# Substitutions in a minibinder against a bacterial thioredoxin

The starting design was a helical minibinder of 76 residues, modelled against a thiol reductase thioredoxin from Gammaproteobacteria.

Target sequence: MTTGYPDFNPDYRDDAPTIVDVEAWAGYAILEFGASWCGHCLSAEPVIKNVLVDHPQLPHIRIADGRGKKLGRLFRVKLWPTLILLKDGQEIMRLVRPTRIAEVSDLLAVI

Starting binder sequence: SLVIPREALERMLELLRQGRPKEAYIILAALQQAETNRRIRERGLKRVEDLPDEEQDRIQRDEERHPEDLMKKYRQ

Backbone model:
Amino acid sequence: MTTGYPDFNPDYRDDAPTIVDVEAWAGYAILEFGASWCGHCLSAEPVIKNVLVDHPQLPHIRIADGRGKKLGRLFRVKLWPTLILLKDGQEIMRLVRPTRIAEVSDLLAVI
Amino acid sequence: SLVIPREALERMLELLRQGRPKEAYIILAALQQAETNRRIRERGLKRVEDLPDEEQDRIQRDEERHPEDLMKKYRQ
């Protein structure tokens, strides 16, 4: 997986990792749940990108969500986009529908 | 019970016709967010995730619909 330019905003994946895969990850990572046609997600993209360009080594995985999507249900995602900060495979913080750069910066402040 | 002003609907439909769907999706989301913000303020809350779970579930069900599927009834 590459986290470099210009592919900062990859498509939301339909083939999400399993919860067992996620729980085995080491270090920090961001899961972003949403859909490519979701206007809230589209509006959040520049806000999220503005912060994450300063964290090029931080994995950022965008997961397609909806009814029947296991990973989103396991993380109890309801509204899009939802960003979940993981440390060693465990959720330590989440952010729902960010609209301001400061909100995303605050999410990452613990890294 | 989202109410879409006629001018906003016409703008969104024209964007779809021009092959600019993401701009239409953003307009719809702005309307949805304005309604949700009103509900948050009415309850004295600050964030959408502070709304009761049942209300968040209702918003989720409404917004999981693809915008173009929602707009099909306005194109008839």

Binder helix 2 lay across the target's Trp37, Gly39, His40 and Leu42. A binder loop rested on target Leu79 and Val96, while helix 3 ran past Lys78, Leu79, Trp80 and Trp37 and also reached His40 and Arg97.

None of these binders was made or assayed, and all structures and outcomes are computed. Each design was built on the baseline, the best design up to that point, and compared with it.

## 1. Q60Y and E63F

This pair in helix 3 was predicted to impair binding severely. Binder Gln60 had rested against target Lys78, and Glu63 had formed a hydrogen bond to His40 and a salt bridge with Arg97. With aromatic rings at both positions, the binder could not be placed reliably. Losing those polar bonds was a plausible cause, though the two substitutions could not be separated.

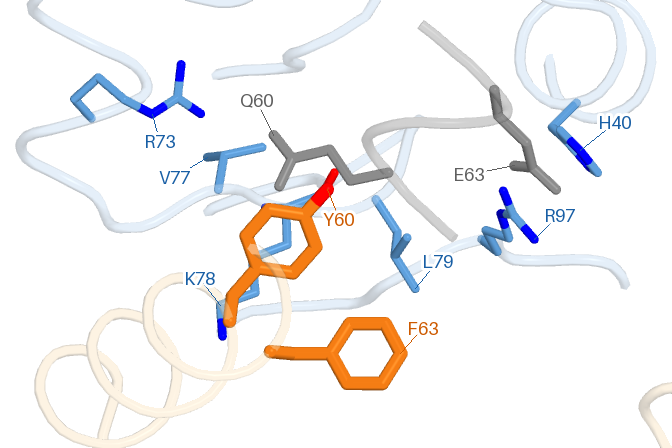
Q60Y and E63F overlaid on the earlier pose near target His40, Lys78 and Arg97, with old side chains gray, new ones orange and target residues blue. Each close-up shows one of several predicted models, with close polar atoms joined by dashes; the discussion ignores those that don't recur across predictions.

## 2. Q56D and D57W

With Q56D and D57W, the design underperformed badly in silico. Both helix 3 residues had engaged target Lys78, Gln56 by packing and Asp57 through a salt bridge. Tryptophan could not supply that charge pairing, but the model gave no dependable pose to show which substitution mattered.

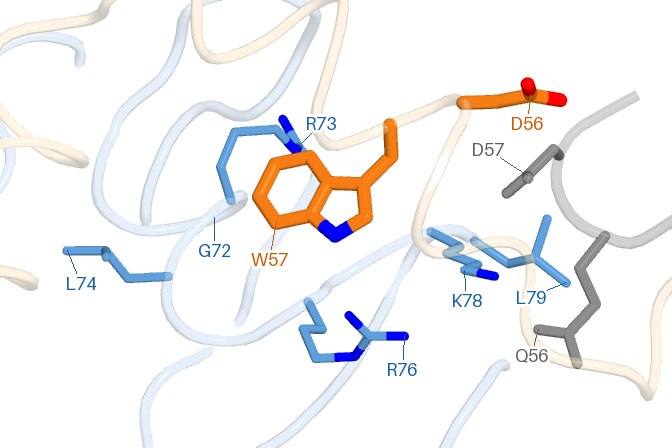
Q56D and D57W superimposed on the earlier pose, near target Arg76, Lys78 and Leu79.

## 3. K22W

K22W, in helix 2, gave a much poorer predicted binder. The binder's lysine had lain against target Leu42, and with tryptophan the placement of the binder became uncertain. Although leucine is a natural partner for nonpolar groups, a rigid indole may not have fitted where a flexible chain did.

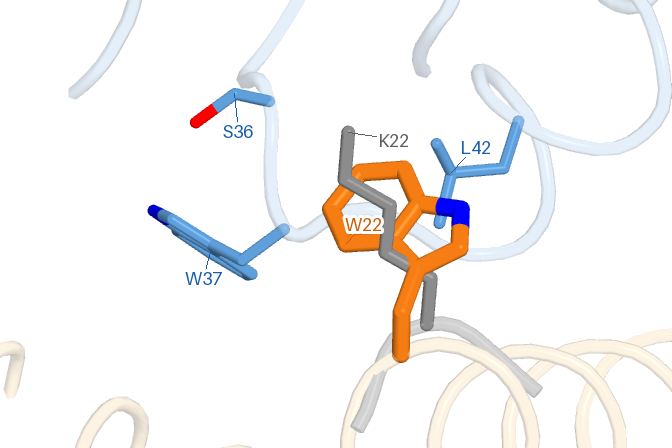
K22W laid onto the earlier pose beside target Ser36, Trp37 and Leu42.

## 4. Y25R and Q60N

Together, Y25R and Q60N left predicted binding about the same. In helix 2, Tyr25 had touched target Trp37 and Leu42, whereas arginine kept only Trp37. In helix 3, the shorter Asn60 merely grazed target Lys78 and Leu79. Binder Val48, Glu64 and Pro67 also lost packing, which a new hydrogen bond from Glu49 to the backbone of target Val96 may have offset.

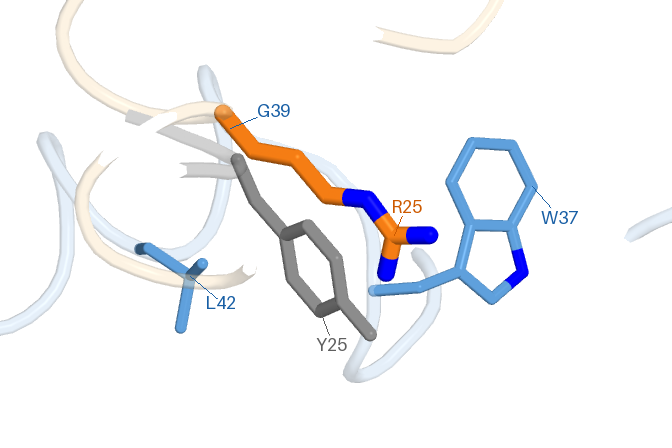
Y25R with target Trp37, Gly39 and Leu42.

## 5. Q33R

Q33R made no appreciable difference in silico. Gln33, in helix 2, had only brushed target His40 and Arg97. The longer arginine hydrogen-bonded to His40 and reached Thr99, yet these added contacts brought no predicted benefit.

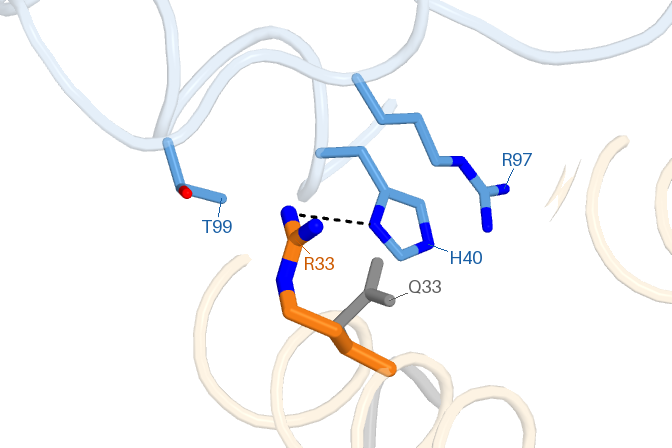
Q33R among target His40, Arg97 and Thr99.

## 6. Y25W and E49D

The design carrying Y25W and E49D outperformed the start in silico and became the baseline. Binder Trp25 packed against target Trp37, as the tyrosine had, although the Leu42 contact was absent from this model. In the loop, Asp49 kept the glutamate's contact with target Val96. A broader aromatic face may have suited Trp37, but neither substitution was tried alone.

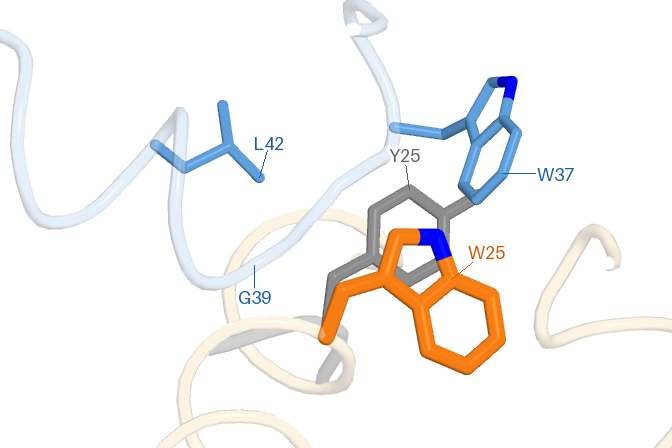
Y25W next to target Trp37, Gly39 and Leu42.

## 7. D53Q and E63F

Combining D53Q with E63F was expected to reduce affinity sharply. In helix 3, Gln53 still touched target Lys78 but lacked the aspartate's salt bridge. Phe63 settled against target Trp37, Cys38 and His40, giving up the glutamate's bonds to His40 and Arg97. Nonpolar packing apparently could not make up for the lost charge pairs.

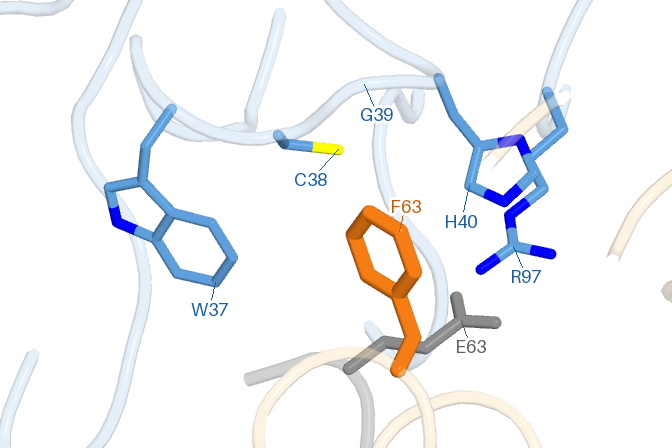
E63F with target Trp37, Cys38, His40 and Arg97.

## 8. Q56E and H66E

Q56E with H66E was inferior to the baseline by the score. Gln56 had been only marginally in touch with target Lys78 and Leu79 in the baseline, and glutamate packed against both. Further along helix 3, Glu66 lost the histidine's contact with target Trp37. Removing a ring from beside that tryptophan may have cost more than position 56 gained.

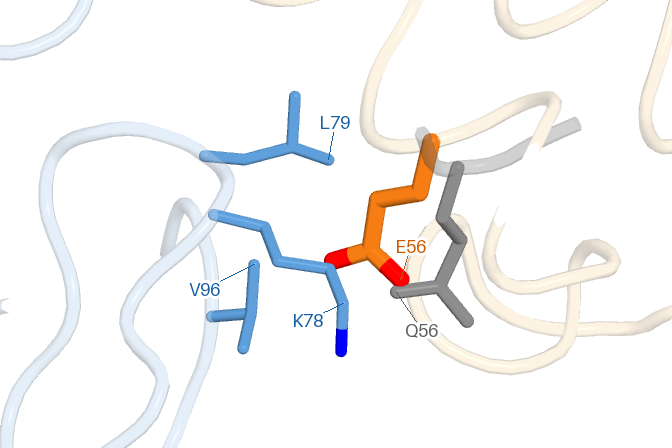
Q56E near target Lys78, Leu79 and Val96.

## 9. D53E and E63M

A far poorer predicted binder resulted from D53E and E63M. Neither new residue held a steady contact, and the binder shifted on the target. The salt bridge from position 53 to target Lys78 disappeared despite the conserved charge, as did the bonds from position 63 to His40 and Arg97, which methionine's uncharged side chain was ill suited to replace.

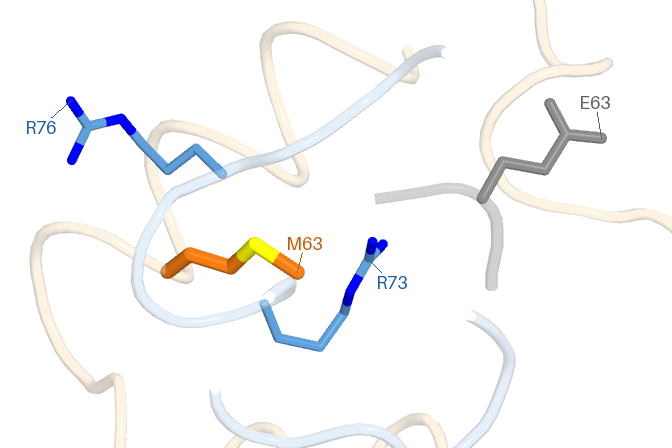
E63M, with the old binder laid onto the new pose, near target Arg73 and Arg76.

## 10. E63R

On its own, E63R underperformed the baseline by a wide margin in silico. It put a positive charge where the binder's glutamate had bonded to target His40 and Arg97, and no reliable pose emerged. Repulsion from Arg97 was likely. Together with the phenylalanine and methionine designs, this suggested that the site needed an acid.

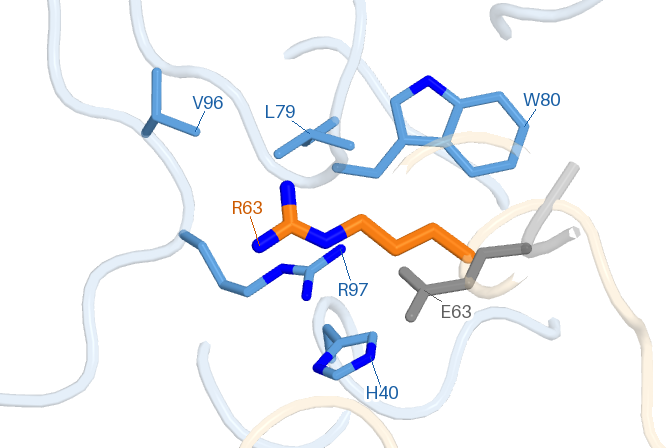
E63R overlaid on the earlier pose, with target His40, Trp80 and Arg97.

## 11. P67H

P67H was predicted to improve binding and was carried forward into the baseline, joining Y25W and E49D. Histidine packed on target Trp37, as proline had, and binder Val48 gained a contact with target Arg97. The imidazole may have been a better partner for the indole. Removing a proline, which cannot donate a backbone hydrogen bond, may also have steadied helix 3.

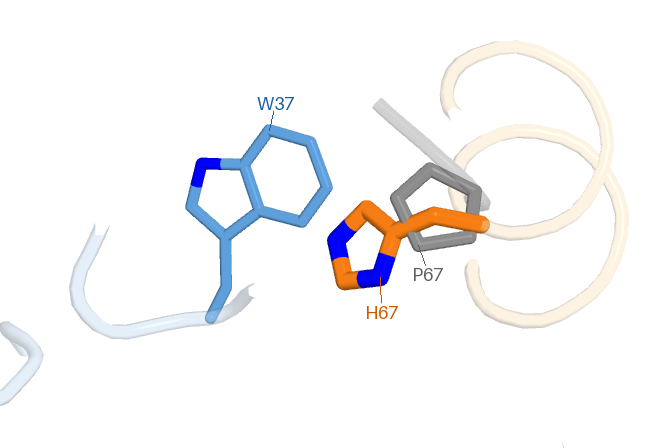
P67H beside target Trp37.

## 12. D57Y

D57Y was level with the baseline by the score. Tyrosine kept the packing against target Lys78 but gave up the salt bridge. Binder Asp53 formed one with that lysine instead, and Arg47 gained a hydrogen bond to the backbone of target Val96. The neighbouring acid seemed able to cover for Asp57.

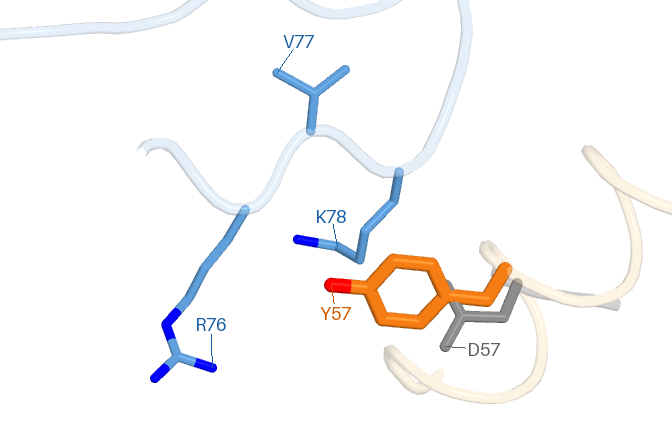
D57Y alongside target Arg76, Val77 and Lys78.

## 13. Y74H

Expected affinity was essentially unchanged by Y74H. Neither tyrosine nor histidine at this late position in helix 3 made a lasting contact with the target, consistent with a minor role at the interface.

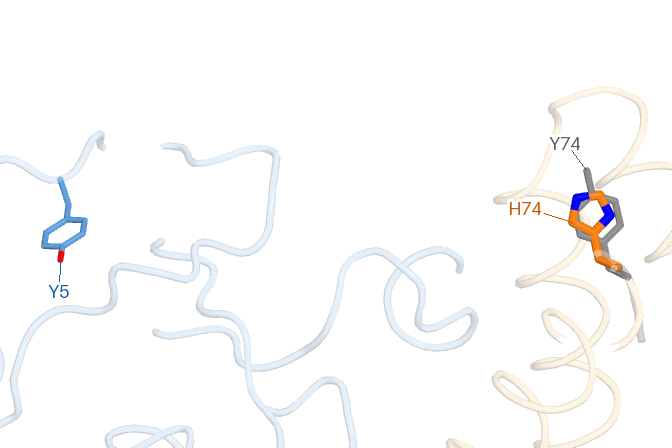
Y74H and target Tyr5.

## 14. Q60V and E64D

The Q60V and E64D pair was predicted to impair binding. In the baseline, Gln60 packed against target Lys78, Leu79 and Trp80 and hydrogen-bonded to the Trp80 backbone, whereas valine kept only Leu79. Glu64 had touched target Trp37 and Trp80, but aspartate held neither. Binder Asp53, Asp57 and Ile59 lost packing too, suggesting that the shorter side chains loosened this stretch of helix 3.

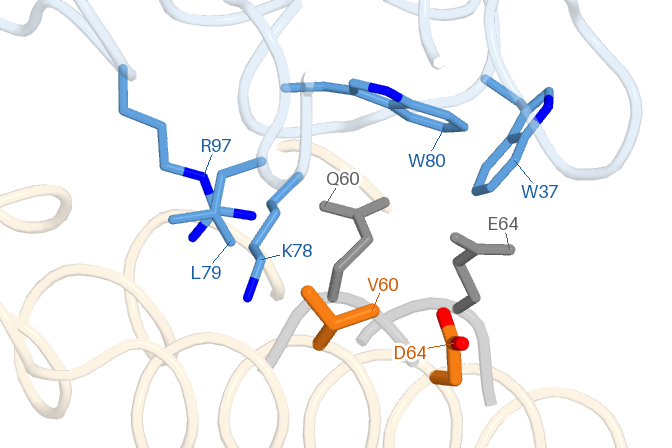
Q60V and E64D with target Trp37, Lys78, Leu79 and Trp80.

## 15. D53L and E63D

D53L with E63D performed on a par with the baseline in silico. Binder Asp63 preserved both the hydrogen bond to target His40 and the salt bridge with Arg97, so a shorter acid appeared sufficient. Leu53 lost the aspartate's contact with target Lys78, and Gln56 also left that lysine, without an evident net cost.

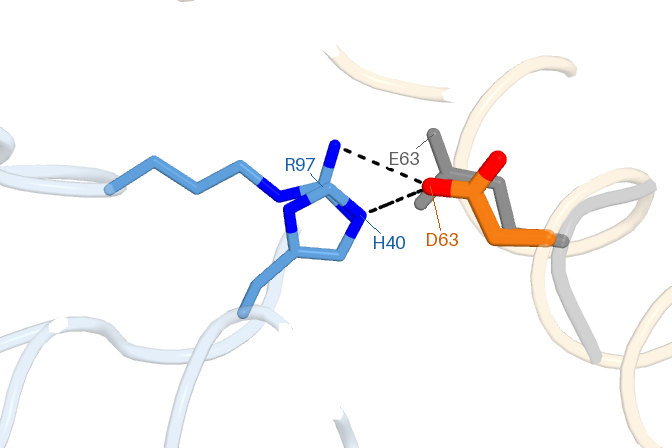
E63D with target His40 and Arg97.

## 16. E63D and E64K

Predicted binding held steady with E63D and E64K. Asp63 again kept the bonds to target His40 and Arg97. Lys64 packed on target Trp37 and Trp80 as glutamate had, hinting that reach mattered more than charge there. Binder Gln60 traded its hydrogen bond to the Trp80 backbone for one to Arg97, while Val48 lost touch with that arginine.

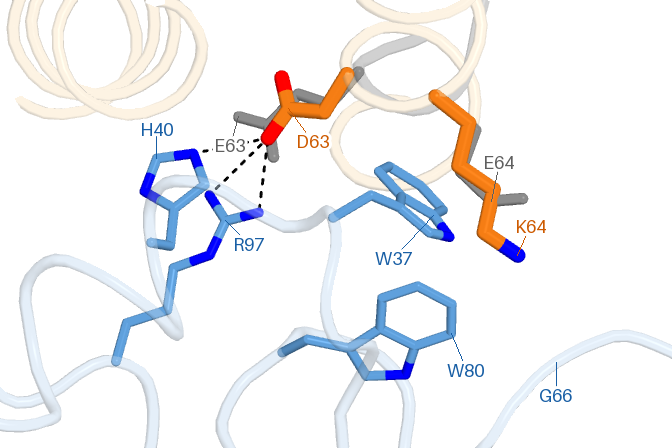
E63D and E64K among target Trp37, His40, Trp80 and Arg97.

## 17. A29Y and I59Y

A29Y and I59Y together were expected to reduce affinity. In helix 2, Tyr29 still lay on target Gly39 and His40, as alanine had, but in helix 3, Tyr59 lost the isoleucine's packing on Leu79. The pose moved: binder Gln33 replaced Gln32 as a hydrogen-bond partner of His40, Ile26 left target Leu42, and Val48 left Arg97. Either bulky ring could have displaced the binder.

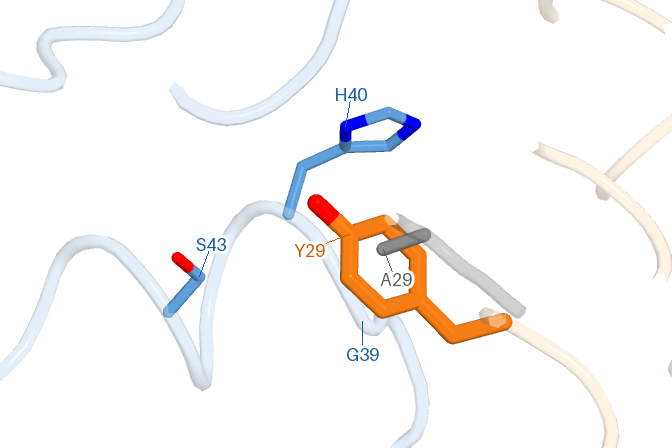
A29Y against target Gly39, His40 and Ser43.

## The best design

Design 11, carrying Y25W, E49D and P67H, was the best overall. It was far superior to the start by the score, and its interface was modelled with confidence.

Final binder sequence: SLVIPREALERMLELLRQGRPKEAWIILAALQQAETNRRIRERGLKRVDDLPDEEQDRIQRDEERHHEDLMKKYRQ

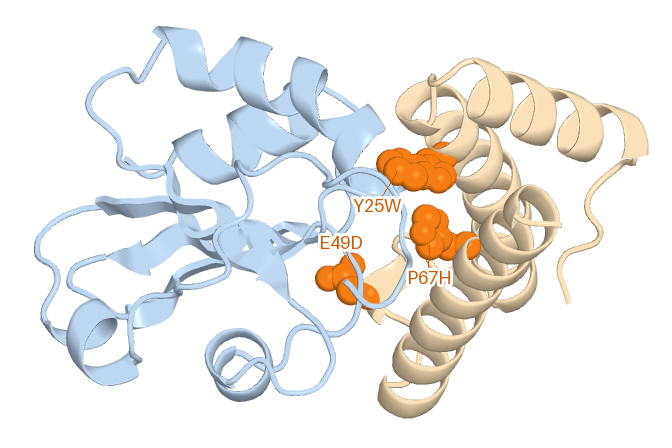
The final complex, with the target pale blue, the binder pale orange and the side chains that differ from the start as orange spheres.

## What the target wants from a binder

The predictions most clearly favored an acid at binder position 63, linking target His40 and Arg97. Glutamate and aspartate both served, while every design with an aromatic, nonpolar or basic residue there fell far behind.

Around target Trp37, they favored rings. His67 helped on its own, and Trp25, which also touched Leu42 in the final model, helped as part of a pair. Position 66 seemed better left as histidine, and position 64 suited a long side chain of either charge.

Along target Lys78 to Trp80, the favored arrangement had Gln60 reaching the backbone, Ile59 and Val48 on Leu79, and an acid at 53 or 57 near Lys78. Binder Asp49 on target Val96, Gln32 on His40, and Met71 and Arg75 on Tyr5 extended the interface.

Where helix 2 crossed target Gly39, His40 and Leu42, the predictions favored keeping Lys22, Ile26 and the small Ala29. They argued against tryptophan at 22, tyrosines at 29 and 59 together, shortening 60 and 64 together, and above all removing the negative charge at 63.